# Binder variants against 2''-aminoglycoside nucleotidyltransferase

The target was 2''-aminoglycoside nucleotidyltransferase from Actinomycetes.

Target sequence: MDGLAGRQLDAIREVVEVTRAATIAVWLRGGWAMDFHLGAVSRPHVDVDWYCWRRDAGPLAARLGGRGWRFDPRMPVELQLDLVRGDVELSFAYLDRDPAGRVVVGAGPWAGTPLPEGMLDAPPGRIGPHTAPVISVAAQIEFKEMYPVWMPERPRRPKDAADLARLRAGRPAG

Starting minibinder: SRWRNVKLNIDPAEKFFLEMFEAAKSLAEEGEIEEAKRLIRLMIEYIESILAGPVVDTEEKRRKLEELREMFRELLEELN

Predicted complex (target, then binder):
Amino acid sequence: MDGLAGRQLDAIREVVEVTRAATIAVWLRGGWAMDFHLGAVSRPHVDVDWYCWRRDAGPLAARLGGRGWRFDPRMPVELQLDLVRGDVELSFAYLDRDPAGRVVVGAGPWAGTPLPEGMLDAPPGRIGPHTAPVISVAAQIEFKEMYPVWMPERPRRPKDAADLARLRAGRPAG
Amino acid sequence: SRWRNVKLNIDPAEKFFLEMFEAAKSLAEEGEIEEAKRLIRLMIEYIESILAGPVVDTEEKRRKLEELREMFRELLEELN
């Protein structure tokens, strides 16, 4: 795989390697999570989106910083970790648990909102030799369906309709 | 990105940096001294890049970031 998608796949492999070595949990989300579920690169992606636990943000940033990743100073600091190296952009949205043990949004205006059940219980995704933890396909569908509800000031993105079609057509059951 | 043109919201930014400061202290307490130092240096670099960029629009925000940077510098010195 050449070009930006190849550099993004290399970064995914690196993040998985680094986080496993440090016992830090991460999950792909967004477009790369969809592609890792589908088993192929379906379209270009601007960035590589993840979840991580809020409490892991510091150790995660330290480990990736040691590999040349730097914070993007143009991004709001309170919402997620936004790291860049070359033309590859990583973002790690935060997770937390509420007192009932539910996985919730860990930062920003939606903090404390429960996330879809079973989101973190999916098997890893795969594209060729690359494997990565991914959020469940049900959560991926919910996020794309609910985006206009959560972000009423933003137009529905044209790519979300195509992505929903891909996700609903499905990956053959494992 | 629409986020990239927003002026810095200092209150949540301060919360973020204070949380990273506590994370660095926790790493050091757990014996992960080199990881703690890496986080601290990354935070100093991050603050410096924010100060150099266009999102800091008041002297109050600038002073707060400079205070946070000094807090990180002091911790780094303690760990050396």

All structures and mutation effects below were inferred from computer predictions, and none was measured.

## Trial 1: F16->A

F16->A, when placed in the starting binder, shifted predicted binding strongly for the better. In helix 1, the binder's F16 had made no stable contact with the target, whereas A16 packed against target V77. The pose also shifted, bringing binder F17 onto target V77, binder M20 onto target F71 and binder R38 onto target G66.

Alanine offers very little surface of its own, so the gain probably came from removing a bulky ring and letting other side chains settle against the target. This variant became the best design so far.

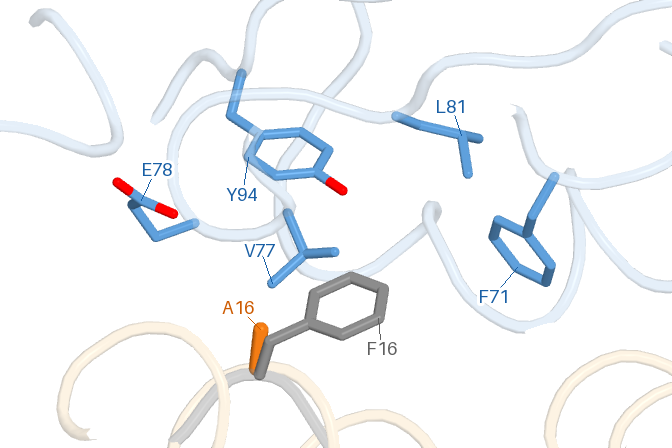
F16->A, with the old side chain in gray, the new one in orange, and target F71, V77, E78, L81 and Y94 in blue. Here and below, any dashes link polar atoms that lie close in one sampled model; the text counts only contacts that most of the models share.

## Trial 2: L42->D and I50->K

The binder was modified through L42->D and I50->K, and its predicted affinity fell sharply. Both positions lay in helix 2, where L42 had rested against target G65, R70 and F71, and I50 against target P73. The variant could not be placed on the target with confidence.

Each mutation put a charge where a hydrophobic side chain had been packing. Stripping water from a charged group is costly, which could explain the loss, although the effects of the two mutations were not separated. Neither was kept.

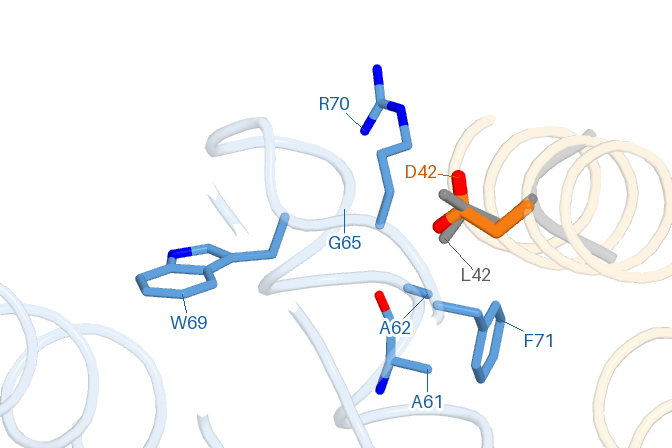
L42->D, with the variant laid onto the earlier pose beside target A61, A62, G65, W69, R70 and F71.

## Trial 3: Y46->M

Y46->M rendered the binder much less potent in predicted binding than the best design so far. From helix 2, the binder's Y46 had lain against target F71, P73 and V77. With methionine there, no reliable binding mode emerged.

Methionine is hydrophobic, but it is also narrow and flexible, and it probably could not replace a broad, rigid ring on this nonpolar patch. Y46 stayed.

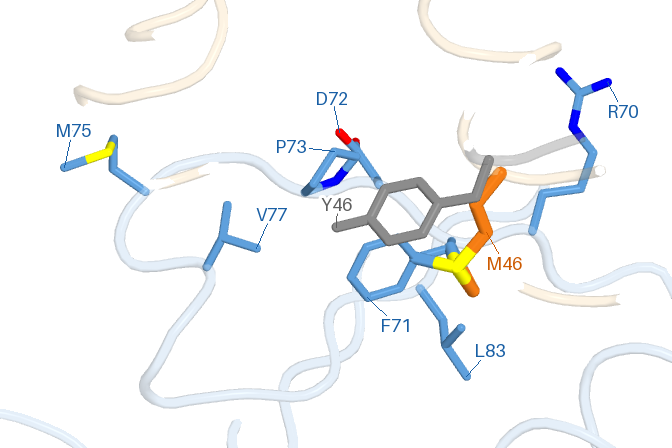
Y46->M, shown with target residues including F71, P73, M75 and V77.

## Trial 4: W3->Y and V55->A

The variant with W3->Y and V55->A was predicted to be a better binder than the best design so far. Both mutations were in binder loops. Y3 packed against target P76 just as W3 had, and neither valine nor alanine at position 55 touched the target consistently.

Both side chains became smaller, but the contacts did not explain the gain or show which mutation was responsible. The two were carried forward together.

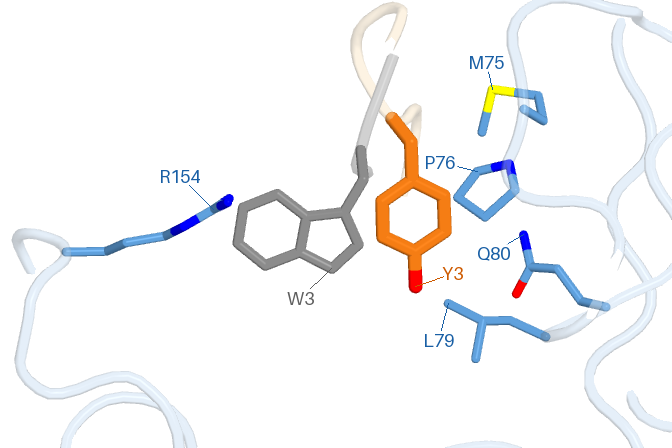
W3->Y, shown with target M75, P76, L79, Q80 and R154.

## Trial 5: E32->K and Y46->V

Carrying E32->K and Y46->V, the binder was severely impaired in modelled binding. Its loop residue E32 had only grazed target R63, while Y46 had covered target F71, P73 and V77. The prediction gave the variant no dependable position on the target.

Valine is short and branched, so it was unlikely to span the surface that tyrosine had covered. Lysine may also have brought an unwelcome positive charge near target R63. Trial 3 made the missing tyrosine the likelier cause, and both mutations were dropped.

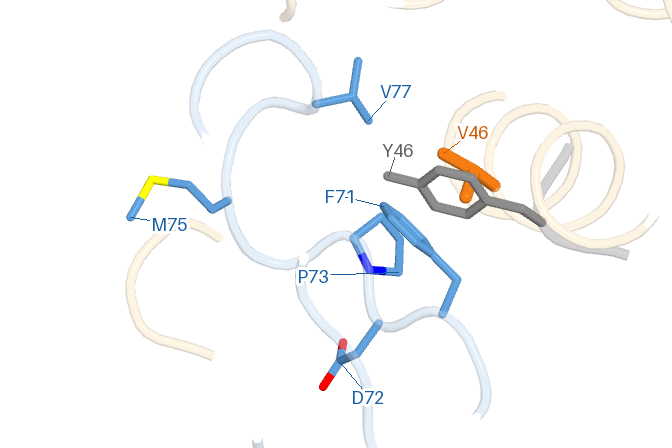
Y46->V, shown with target F71, D72, P73, M75 and V77.

## Trial 6: L42->Y and Y46->M

L42->Y and Y46->M together greatly weakened predicted binding. Binder L42 and Y46 sat a turn apart on helix 2 and shared target F71, with the leucine also meeting target G65 and R70, and the tyrosine target P73 and V77. No convincing complex was obtained after the swap.

An aromatic ring at position 42 did not make up for losing one at position 46, which suggested that shape mattered at each site. The best design so far was unchanged.

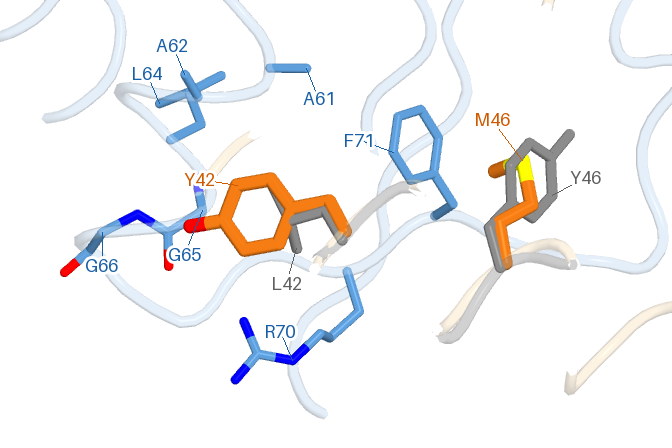
L42->Y and Y46->M, with the variant laid onto the earlier pose near target residues including G65, R70 and F71.

## Trial 7: R38->H and L42->Y

R38->H and L42->Y, when placed in the best design so far, shifted computed binding heavily for the worse. In helix 2, binder R38 had lain against target G65 and G66, next to the patch held by binder L42. The variant docked differently, with H38 on target R74 and Y42 on target M75.

Glycines let a partner come very close to a helix backbone. Tyrosine may have been too large for that close fit, and histidine too short to reach as arginine had, but neither was tested alone. Both were discarded.

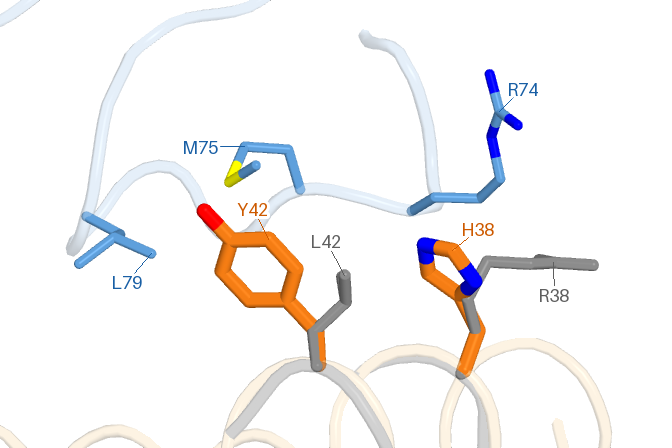
L42->Y and R38->H, with the old binder laid onto the new pose beside target R74, M75 and L79.

## Trial 8: Y46->M

The binder, now containing Y3 and A55, was modified through Y46->M, and its expected affinity dropped steeply. M46 kept the tyrosine's contacts with target F71 and V77 but missed P73. Elsewhere, binder R38 and L42 both lost target G65, and L42 picked up target A61.

Aromatic rings often stack well against proline, so the missing P73 contact was a plausible cause, along with altered seating of helix 2. The tyrosine was retained.

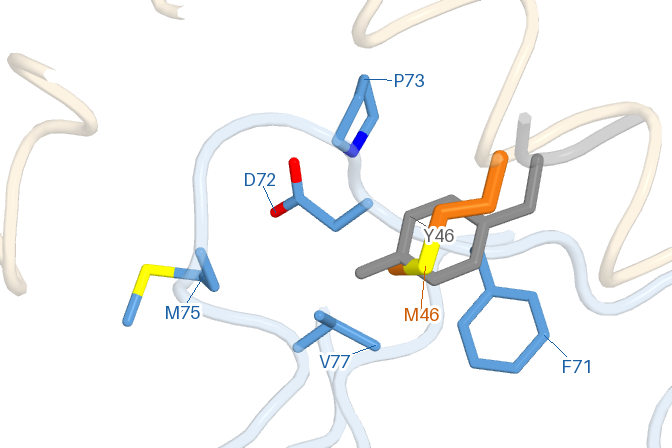
Y46->M, shown with target F71, D72, P73, M75 and V77.

## Trial 9: A13->Y and E35->L

A13->Y and E35->L made the binder far less effective at binding in the prediction. In helix 1, A13 had just brushed target V77 and E78, whereas Y13 packed against target P76 and V77. In helix 2, E35 had leaned on target R63, and L35 touched both A62 and R63 of the target. Binder M20 lost its contact with target G58.

Extra packing at the mutated sites therefore did not mean a better interface. The larger residue at position 13 may have disturbed helix 1, or removing an acid beside target R63 may have been costly. Neither mutation was taken forward.

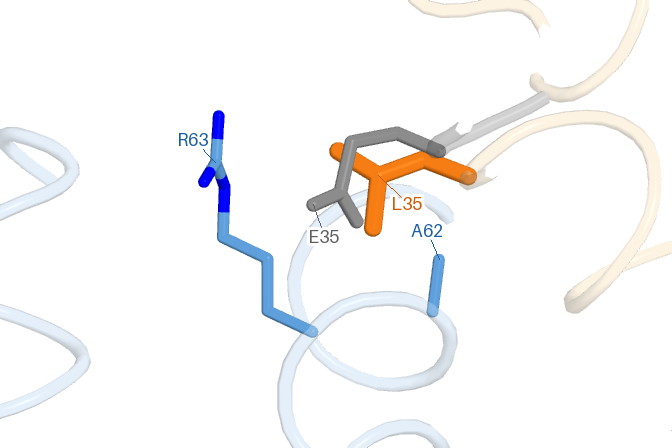
E35->L, shown with target A62 and R63.

## Trial 10: A16->F

The A16->F variant was modelled as a worse binder than the best design so far. Binder A16 had sat against target V77. With phenylalanine restored, the binder adopted another pose, in which F16 met target L79, G108 and P109.

This agreed with trial 1 and suggested that the ring did not fit comfortably in the preferred arrangement. A16 was kept.

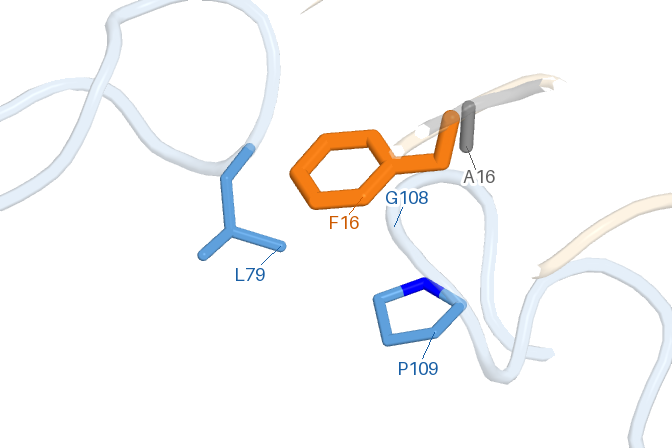
A16->F, with the old binder laid onto the new pose beside target L79, G108 and P109.

## Trial 11: E35->D

Carrying E35->D, the binder was improved in predicted binding. Its E35 in helix 2 had packed against target R63 without forming a salt bridge. D35 formed that bridge and also packed against target A62.

Aspartate has the same charge as glutamate but is one methylene shorter, which apparently placed its carboxylate better for the arginine. Leucine had also reached target A62 in trial 9, so the charge pairing seemed the likelier benefit, though that variant had carried a second mutation. D35 joined the best design so far.

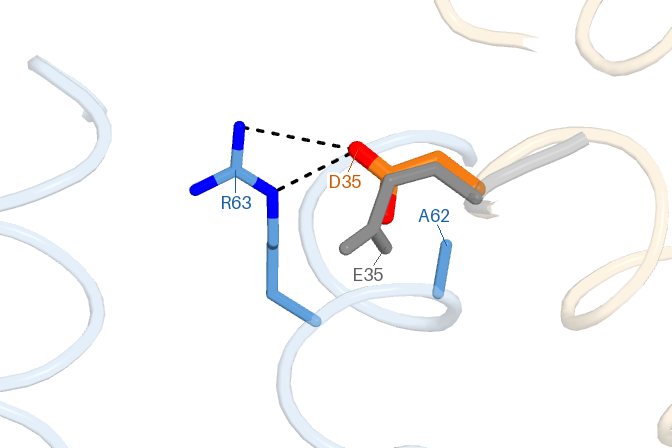
E35->D, shown with target A62 and R63.

## Trial 12: A16->F

A16->F weakened the predicted binding of the design that now contained D35. Here A16 had made only glancing contact with target V77 and E78, while F16 packed against target F71, V77 and L81. However, binder M20 lost target F71, binder L27 lost target P59, and the salt bridge from binder R2 to target E89 disappeared.

The ring seemed to gain its local packing at the expense of the wider interface. Alanine again stayed.

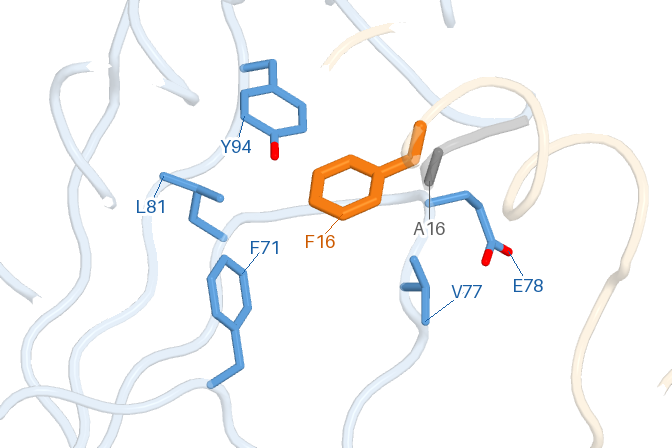
A16->F, shown with target F71, V77, E78, L81 and Y94.

## Trial 13: Y3->W

Y3->W, when placed in the best design so far, left computed binding about where it was. In this background, the binder's Y3 had only skimmed target R74, whereas W3 rested on target P76. Binder A16 gained packing against target E78, while binder R2 lost its salt bridge to target E89.

These changes may have offset each other, and the loop appeared to accept either aromatic residue. That argued against crediting W3->Y alone for trial 4. Y3 remained.

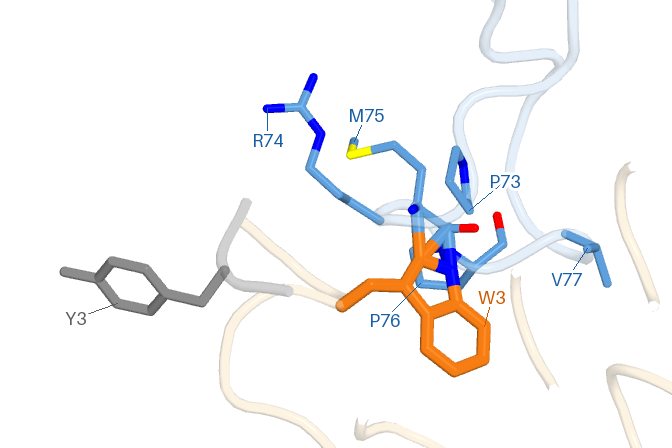
Y3->W, with the old binder laid onto the new pose beside target P73, R74, M75, P76 and V77.

## Trial 14: A23->K

The binder was altered through A23->K, and its modelled affinity fell a long way. A23, in helix 1, had lightly touched target G58. The lysine variant yielded no trustworthy placement.

A faint contact does not guarantee spare room. Alanine probably faced the target helix across a gap too tight for a long, charged side chain. The mutation was not kept.

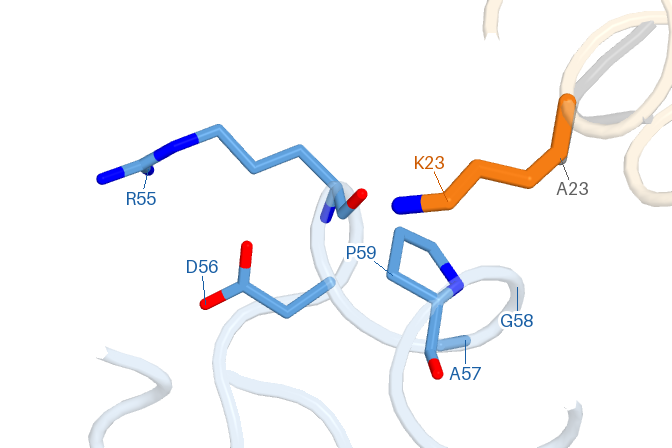
A23->K, with the variant laid onto the earlier pose beside target R55, D56, A57, G58 and P59.

## Trial 15: Y46->M

Y46->M rendered the D35-containing binder much less potent in predicted binding. As in trial 8, methionine reached target F71 and V77 but not P73. This time binder M20 also lost target F71.

The added salt bridge at binder position 35 evidently had not made the tyrosine dispensable, and Y46 was retained.

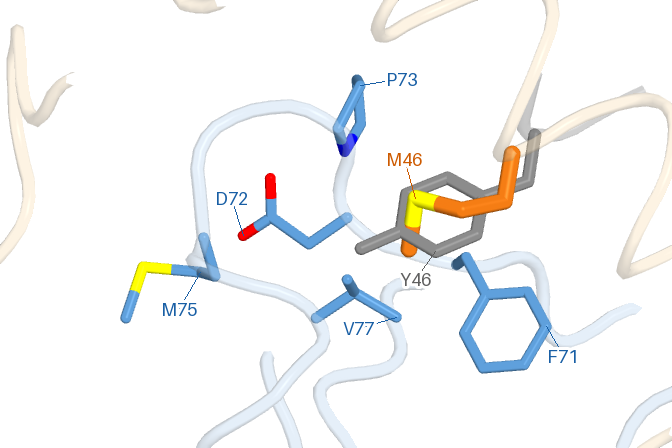
Y46->M, shown beside target F71, D72, P73, M75 and V77.

## The resulting design

The best design overall was the variant from trial 11. It combined W3->Y, F16->A, E35->D and V55->A, and was predicted to bind far better than the starting binder.

Final sequence: SRYRNVKLNIDPAEKAFLEMFEAAKSLAEEGEIEDAKRLIRLMIEYIESILAGPAVDTEEKRRKLEELREMFRELLEELN

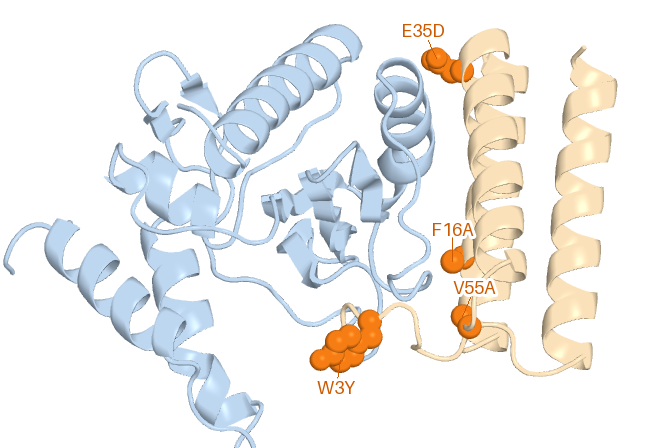
The whole final complex, with the target in pale blue, the binder in pale orange and the side chains that differ from the start as orange spheres.

## What this target wants from a binder

The predictions favored a nonpolar center over target F71, P73 and V77. The clearest preference was for tyrosine at binder position 46, where methionine cost heavily in every background tried. Binder F17, M20, L42 and M43 packed around the same patch. Leucine at 42 and arginine at 38 appeared to suit the surface near target G65, although they were only replaced alongside other mutations.

On helix 1, the predictions favored alanine at positions 16 and 23, probably because it allowed a close approach. Around the center they favored complementary charges, especially binder D35 against target R63. The final model also paired binder E19 with target R54, binder E45 with target R70, and binder R2 with target D47 and E89, though those binder residues were never mutated. Position 3 accepted tyrosine or tryptophan.

On this computed evidence, the changes to avoid were losing the ring at 46, adding bulk at 16 and placing a long, charged residue at 23. The paired mutations also warned, less specifically, against charges at 42 and 50, a large ring at 42, and bulk at 13 combined with loss of the acid at 35.